# Shaping a minibinder for a RiboL-PSP-HEPN domain protein

The target is a RiboL-PSP-HEPN domain-containing protein from Flavobacteriaceae.

Target sequence: MYGPNIDTSFPQHFPLFKSVDKLIILMNKNSETAECLVIPSILTLYSAFECFLTNIESQIINNDNFKNKYSNSYPERPKMIDRPFVFYNILNDENFDKTSKLYDDYNHFIKLRNLITHSRLELFEWKDLESKKDIKVSINTSHIEKKEMRKLSKTTKILRDKDADKIISFLERRKLIDIQAQFRMEGFVYTIQKVKIANWANDMITNLMLKFGEDRSNPFYNL

Starting minibinder: MEEEKELVEEIIEELRQQLEMDEVMKKKVEEKIKELEEKKKGGGMDEKEERKMDMLVEIEFKLKIQMAVLRMLLRALERMRRELDREEE

Folding the sequences together gives this model.
């Protein structure tokens, strides 16, 4: 049962996953105009999956055998990056294959989402302008043309985030972006606004949900 | 183009309905938290109820984040709708 004593006719995550599927259809039909939907869709997918995992956790807590196994092995609730695999291990009494493509994809999806939220939720709180905080200012390069970007990089030291570089390299290995030149010229946010990334993320989450017996292609989800 | 506008409108309406549901759910969760906090002050809250309150606080936080994400998505869809309307002119 999802949510303590909250009456719902079905789990809350189903409507969000349905909306994400429609967003994917929209993005595939009009990829040029719909690139602005990529980041919000990834964030919505993450939120829907978070709701799904909360439902799984509730099922574990309401079964005494699973509850005891969970409490004994995990005194603190696992972080989002670990939650599906902890729950899988408890429910199936076997370890999720950490060498699998699905495990690797999920880990990078969580890191991608975290980078998105850190870059979009960075608050510019006014402080003394004479402080050393200016040395960590990020430059938003999403609107700078390639020609101007080359000139800018020669006259300024643009520090790259190592975590962002790792995610960009991963996305290239999955053939989800055409990289290196784009990343250097257009910046992280622009580089990741590709419809292929939204498709990949949705497919990956769908496959992970199948490990819990949840088939999003089931007509029941289309009620 | 007309099919795209209809899909955009459909998604916008669905997300607005989801936000309304999230607001209702958030208020219900807040009420349950208040009930458990009053019970805690009275010294009658056991370990099960403590865990229930911790879970409710987490759900409330997740609901606030979800609502923020849905508002961001709605703003992006509204921009797309305006761009599609401009192309018709």
């Amino acid at each position: 049962m999802y949510g303590p004593n909250i009456d719902t006719s079905f789990p809350q995550h189903f409507p969000l996953f349905k909306s994400v599927d429609k967003l994917i259809i929209l993005m595939n039909k009009n990829s040029e105009t719909a690139e602005c939907l990529v980041i919000p869709s990834i964030l919505t997918l993450y939120s829907a999956f978070e709701c799904f995992l909360t439902n799984i956790e509730s099922q574990i807590i309401n079964n005494d055998n699973f509850k005891n196994k969970y409490s004994n092995s995990y005194p603190e609730r696992p972080k989002m990056i670990d939650r599906p695999f902890v729950f899988y291990n408890i429910l199936n009494d076997e370890n999720f294959d950490k060498t699998s493509k699905l495990y690797d994809d999920y880990n990078h999806f969580i890191k991608l989402r975290n980078l998105i939220t850190h870059s979009r939720l960075e608050l510019f709180e006014w402080k003394d302008l004479e402080s050393k905080k200016d040395i960590k200012v990020s430059i938003n390069t999403s609107h700078i043309e390639k020609k101007e970007m080359r000139k800018l990089s020669k006259t300024t030291k643009i520090l790259r985030d190592k975590d962002a570089d790792k995610i960009i390299s991963f996305l290239e290995r999955r053939k989800l972006i055409d990289i290196q030149a784009q990343f250097r010229m257009e910046g992280f946010v622009y580089t990741i606004q590709k419809v292929k990334i939204a498709n990949w993320a949705n497919d990956m989450i769908t496959n992970l949900m199948l490990k819990f017996g949840e088939d999003r292609s089931n007509p029941f989800y289309n009620l | 183009m007309e099919e795209e506008k209809e899909l955009v409108e459909e998604i916008i309406e669905e997300l607005r309905q989801q936000l309304e549901m999230d607001e209702v759910m958030k208020k219900k969760v807040e009420e349950k938290i208040k009930e458990l906090e009053e019970k805690k002050k009275g010294g009658g809250m056991d370990e099960k109820e403590e865990r229930k309150m911790d879970m409710l606080v987490e759900i409330e936080f997740k609901l606030k984040i979800q609502m923020a994400v849905l508002r961001m998505l709605l703003r992006a869809l509204e921009r797309m709708r305006r761009e599609l309307d401009r192309e018709e002119e």

Every structure and binding outcome here comes from a model, and none has been measured.

## Contacts along the two helices

Q: What does A76L do to the starting design, our first reference?

A: It is predicted to be harmless, and the reference stays. In binder helix 2, Ala76 only grazes the target's Cys36 and Leu37, while leucine rests against both. However, the binder shifts and its Gln66 loses a hydrogen bond to target Ser47, which may cancel the benefit.

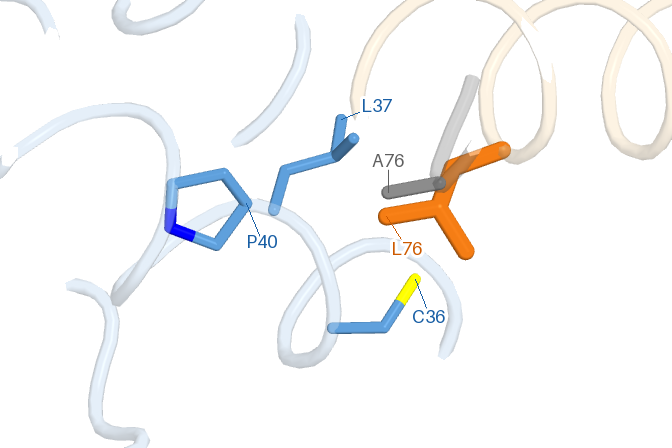
A76L near target Cys36, Leu37 and Pro40, with the old side chain gray, the new one orange and target residues blue. Throughout, dashed lines are the polar contacts of just the one model drawn; only those that persist from model to model count as bonds in the text.

Q: How does I11V/M25Y/K52Y compare?

A: Predicted binding is about the same, so the changes are not kept. In helix 1, Val11 retains isoleucine's contacts with target Lys22 and Leu23, and Tyr25 meets target Gln12 as methionine did. In helix 2, Tyr52 only brushes target Pro4, which lysine lay against.

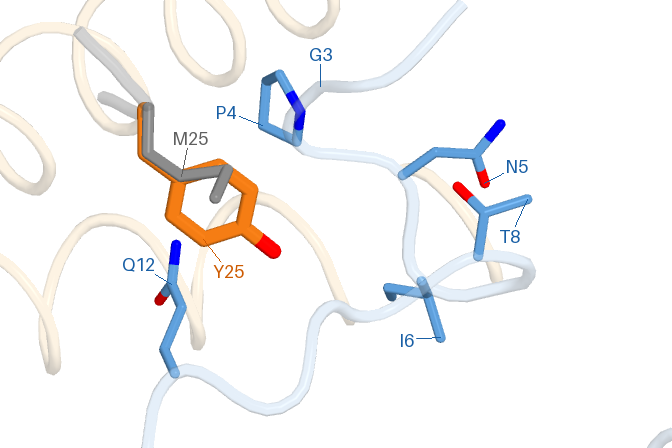
M25Y with target residues including Pro4, Thr8 and Gln12.

Q: What about M25S alone?

A: This mutant ranks worse. Methionine reaches target Gln12, but the short, polar serine finds no lasting partner. Binder Gln66 and Leu70 also lose touch with target Leu16, suggesting that a large side chain at 25 helps seat the rest of the binder.

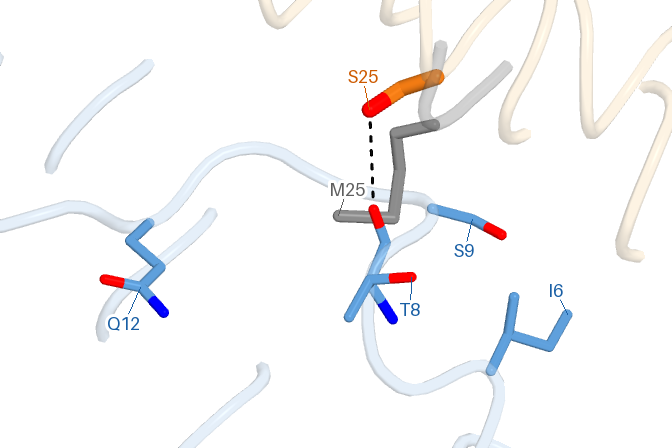
M25S near target Thr8, Ser9 and Gln12.

## The face of helix 2

Q: What happens with L70Y?

A: Predicted binding is much weaker. Tyrosine still touches target Leu16, as leucine did, but the binder moves. In helix 1, Ile11, Glu14 and Gln18 lose their packing against target Leu23, Lys22 and Leu16, respectively, though new contacts form elsewhere. The ring probably fits this site poorly enough to disturb the neighboring helix.

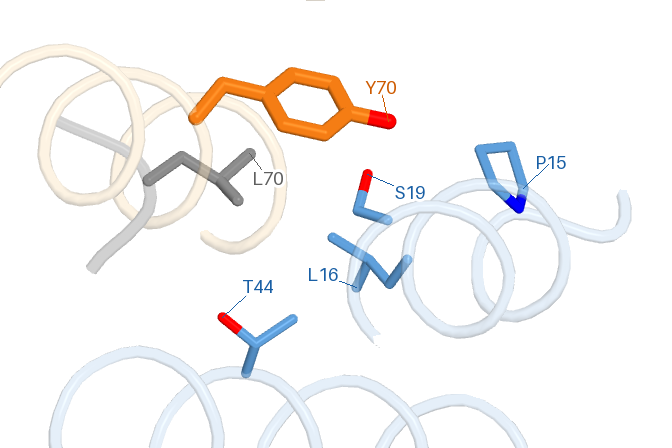
L70Y beside target Pro15, Leu16, Ser19 and Thr44.

Q: How does E58M/Q66V/L73Y fare?

A: It ranks far worse, and the model cannot place the binder with confidence. In the reference, Glu58 forms a salt bridge with target Arg77, Gln66 hydrogen-bonds to target Ser47, and Leu73 lies against target Leu23 and Pro40. Methionine and valine cannot supply those polar interactions, and tyrosine needs more room, but no single change can be blamed.

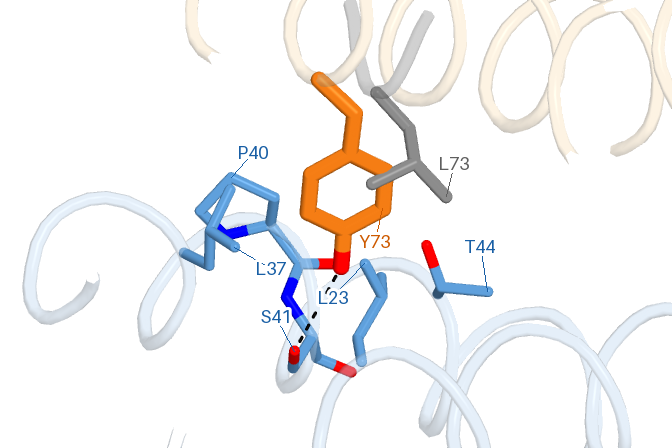
L73Y with target Leu23, Leu37, Pro40 and Thr44.

Q: What is the effect of E58D?

A: It is predicted to strengthen binding, and this mutant becomes the reference. Aspartate keeps glutamate's salt bridge to target Arg77 and also nestles against that residue. At the far end of the interface, binder Glu4 gains contact with target Leu26. With the same charge on a shorter, less flexible side chain, aspartate may hold the arginine more snugly.

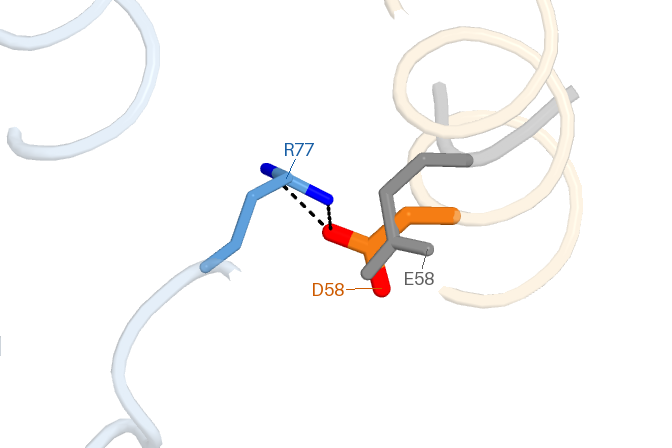
E58D beside target Arg77.

Q: Where does D22L/R51L/L73T rank?

A: It ranks far worse than the new reference. Position 22 has no stable target contact before or after, and Leu51 loses arginine's glancing contacts around target Arg77. Thr73 still meets target Leu23 and Pro40 but lacks leucine's contact with Thr44, and the binder shifts. A smaller, more polar residue on this largely nonpolar patch is a plausible cause, though it is not tested alone.

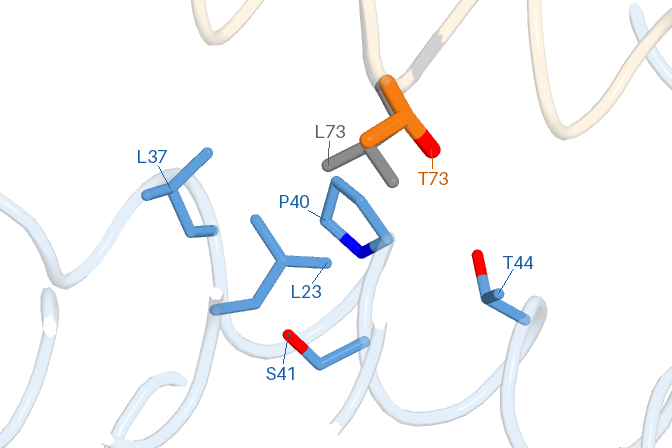
L73T among target Leu23, Pro40 and Thr44.

Q: And D58Y/M72L/L73Y?

A: By the model, this mutant is much less likely to bind. Tyr58 hydrogen-bonds to target Glu50 and touches Arg77 and Arg83, but gives up the salt bridge. Leu72 loses methionine's contacts with target Pro40, Leu43 and Arg120. Tyr73 hydrogen-bonds to target Ser19 while leaving Pro40, and the binder is displaced. The new hydrogen bonds apparently cannot make up for the lost packing and charge pairing.

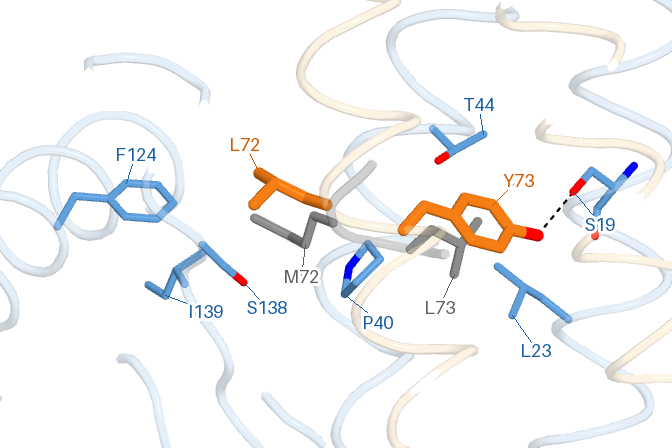
L73Y and M72L with target residues including Ser19, Leu23, Pro40 and Thr44.

Q: What does L70M do?

A: It is predicted to weaken binding. Methionine touches target Leu16 just as leucine does, and binder Gln18 even gains a contact with target Gln12, so the contacts do not explain the result. Taken with L70Y, it suggests that leucine's compact, branched shape matters here.

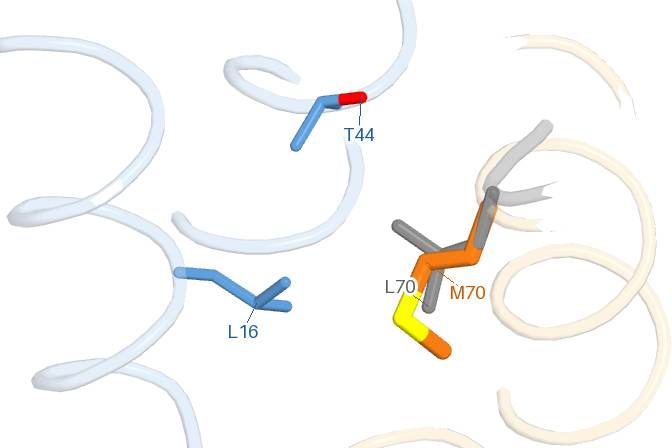
L70M next to target Leu16 and Thr44.

Q: What comes of M55L/M72R/L73G?

A: Predicted binding is far weaker. Leu55 only skims target Glu57 and Ile61, where methionine sat firmly. Arg72 keeps target Leu43 but loses Pro40 and Arg120, and Gly73 hardly reaches Pro40. The binder shifts, breaking its Gln66 hydrogen bond to target Ser47. All three changes thin out the packing, and glycine may also destabilize the helix.

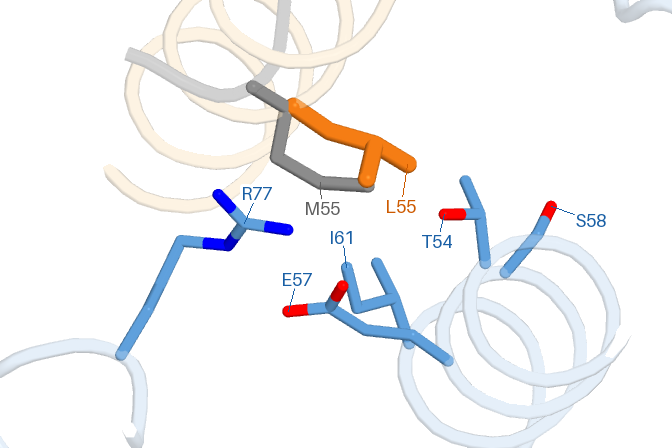
M55L near target Glu57, Ile61 and Arg77.

## Helix 1 and its polar partners

Q: How does the model treat E4D/M25S/L73T?

A: The combination is predicted to be harmful. Asp4 trades packing on target Leu26 for a salt bridge to Lys29 and a hydrogen bond to Asn30. Ser25 hydrogen-bonds to the backbone of target Ser9. Thr73 hydrogen-bonds to target Thr44 but loses Leu23, and the binder moves. Again, added polar contacts seem a poor exchange for nonpolar ones.

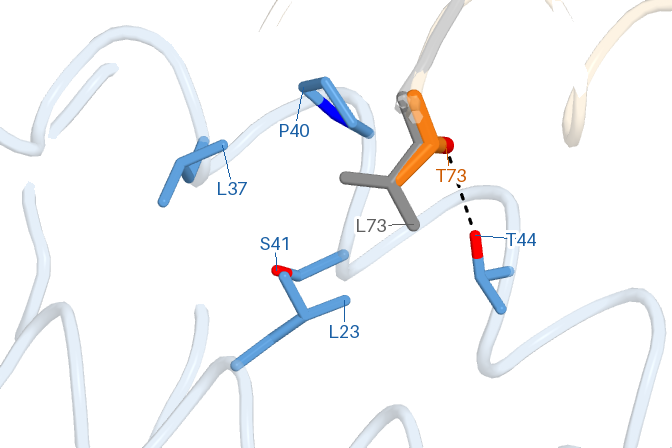
L73T with target Leu23, Pro40 and Thr44.

Q: What happens with E14L?

A: The mutant ranks worse. Glu14 forms a salt bridge with target Lys22 and a hydrogen bond with Ser19. Leucine can lie along target Lys18 and Lys22 but can make neither bond. The binder shifts and its Gln66 lets go of target Ser47, so the glutamate likely helps position both helices.

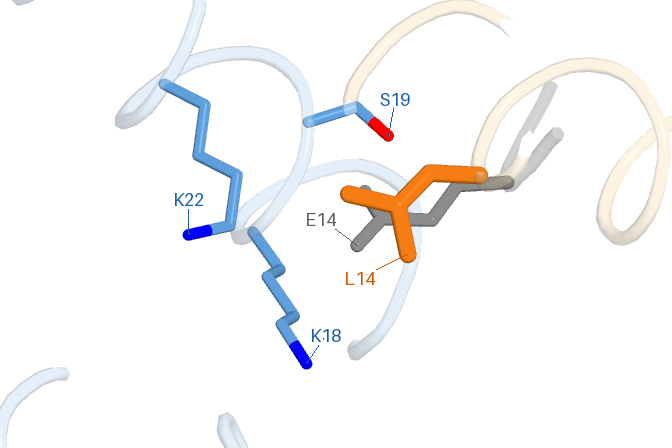
E14L facing target Lys18, Ser19 and Lys22.

## The ends of the interface

Q: How does E4R/K48E/M55V do?

A: Predicted binding is weaker. Arg4 leaves target Leu26 and hydrogen-bonds to Asn30. Glu48 removes the like-charge encounter between Lys48 and target Lys67, but finds no steady partner. Val55 touches target Arg77 in place of Glu57 and Ile61, and the binder shifts. The lost packing may outweigh any relief from repulsion, though the three effects cannot be separated.

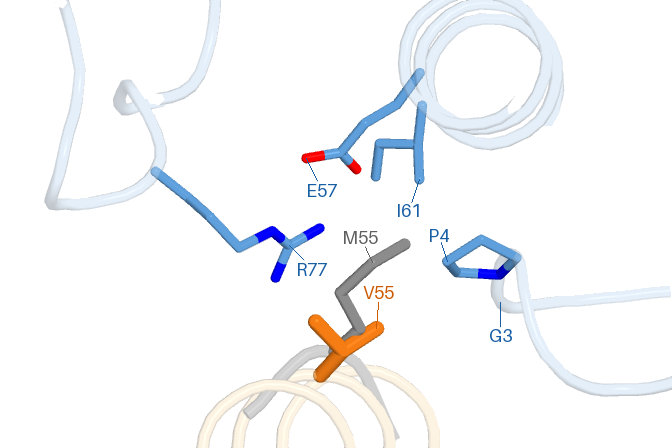
M55V near target Glu57, Ile61 and Arg77.

Q: What about Q18A/R51L/M80V?

A: This mutant is more likely to bind, by the model, and becomes the reference. Leu51 settles against target Ile61 and Arg77, whereas arginine made only glancing contacts. Ala18 largely withdraws from target Leu16, and Val80 keeps only Leu37 from methionine's contacts with target Leu26, Thr33, Ala34 and Leu37. Binder Glu47 and Lys52 gain salt bridges to target Lys67 and Asp7, and binder Met55 reaches target Thr8.

Replacing a positive charge near the target's arginine with a nonpolar group could explain the gain. But R51L made no lasting contact in D22L/R51L/L73T, so the credit belongs to the three changes together.

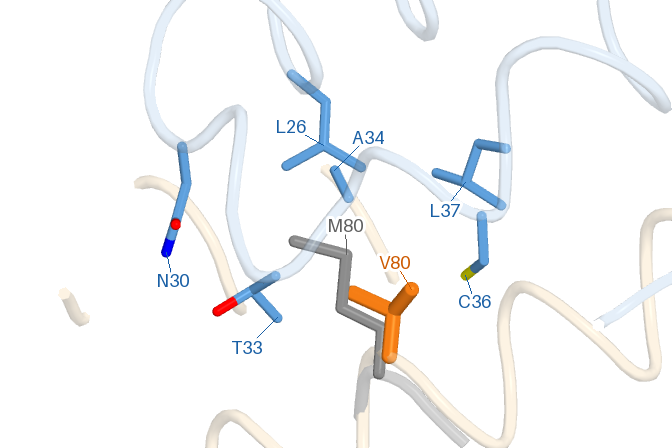
M80V near target Leu26, Thr33, Ala34 and Leu37.

Q: What does M21F/M25F/D54E do?

A: It ranks about the same and is not carried forward. Phe21 touches target Pro11 and Gln12 but loses the backbone hydrogen bond Met21 made to Gln12. Phe25 adds target Phe10 to methionine's Pro11 contact, and Glu54 reaches target Arg77 more fully than aspartate. Binder Glu47 loses its salt bridge to target Lys67, so gains and losses may balance.

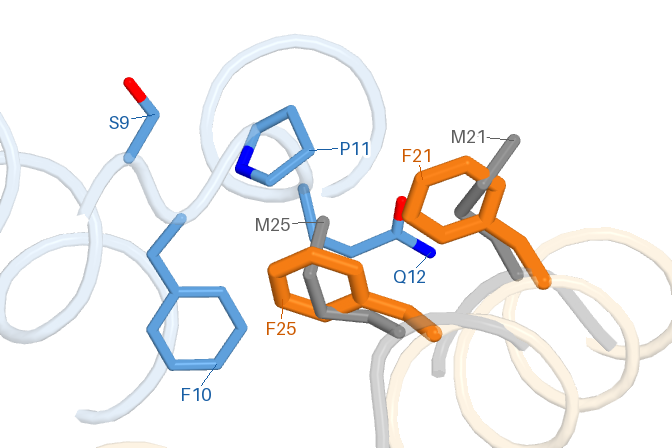
M25F and M21F beside target Phe10, Pro11 and Gln12.

Q: How does E14L/L51S/L73S compare?

A: It is predicted to weaken binding. Leu14 again gives up the bonds to target Ser19 and Lys22. Ser51 loses target Ile61 and Arg77, while Ser73 loses Leu23 and only grazes Pro40 and Thr44. The binder shifts, and the salt bridges to target Lys67 and Asp7 disappear. E14L ranked worse alone, so the serines' share is uncertain.

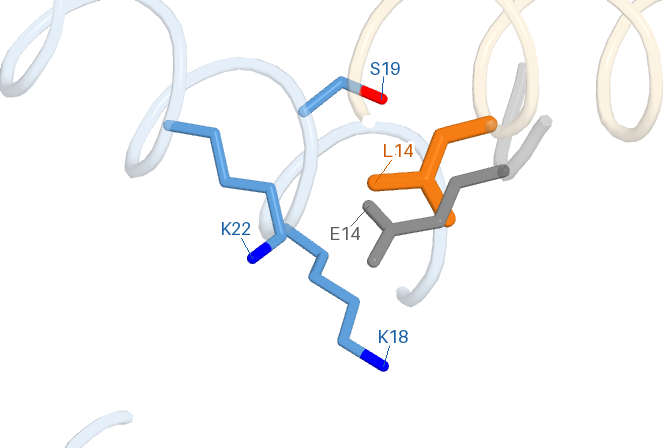
E14L with target Lys18, Ser19 and Lys22.

## The whole interface

The best design carries Q18A/R51L/E58D/M80V. It ranks far better than the start, and its interface is predicted with confidence.

Final sequence: MEEEKELVEEIIEELRQALEMDEVMKKKVEEKIKELEEKKKGGGMDEKEELKMDMLVDIEFKLKIQMAVLRMLLRALERVRRELDREEE

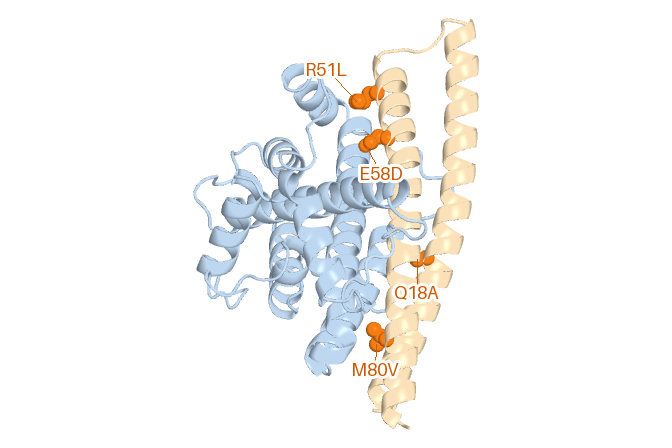
The final complex, with the target pale blue, the binder pale orange and side chains that differ from the start as orange spheres.

The predictions favor a nonpolar core. Binder Leu7, Val8 and Ile11 cover the target helix around Leu23 and Leu26, while binder Val69, Met72, Leu73 and Leu77 cover target Leu23, Leu37, Pro40, Leu43 and Thr44. Leucine is preferred at binder position 70, against target Leu16. It looks preferable at 73 too: every mutant altering it ranks worse, though each has other changes.

Around that core, the model favors acids facing the target's basic residues, with binder Glu14 at Lys22 and a short Asp58 at Arg77. Binder Gln66's hydrogen bond to target Ser47 is often lost in poorer mutants. Near target Ile61, binder Leu51 and Met55 offer nonpolar contact, though neither is tested alone. Position 25 appears to need bulk and tolerates aromatic rings, while Ala18 and Val80 suggest that smaller residues can serve at those sites.

The predictions argue against tyrosine or methionine at 70, serine at 25, shrinking or enlarging Leu73, removing the acids at 14 and 58, and trading core packing for extra hydrogen bonds.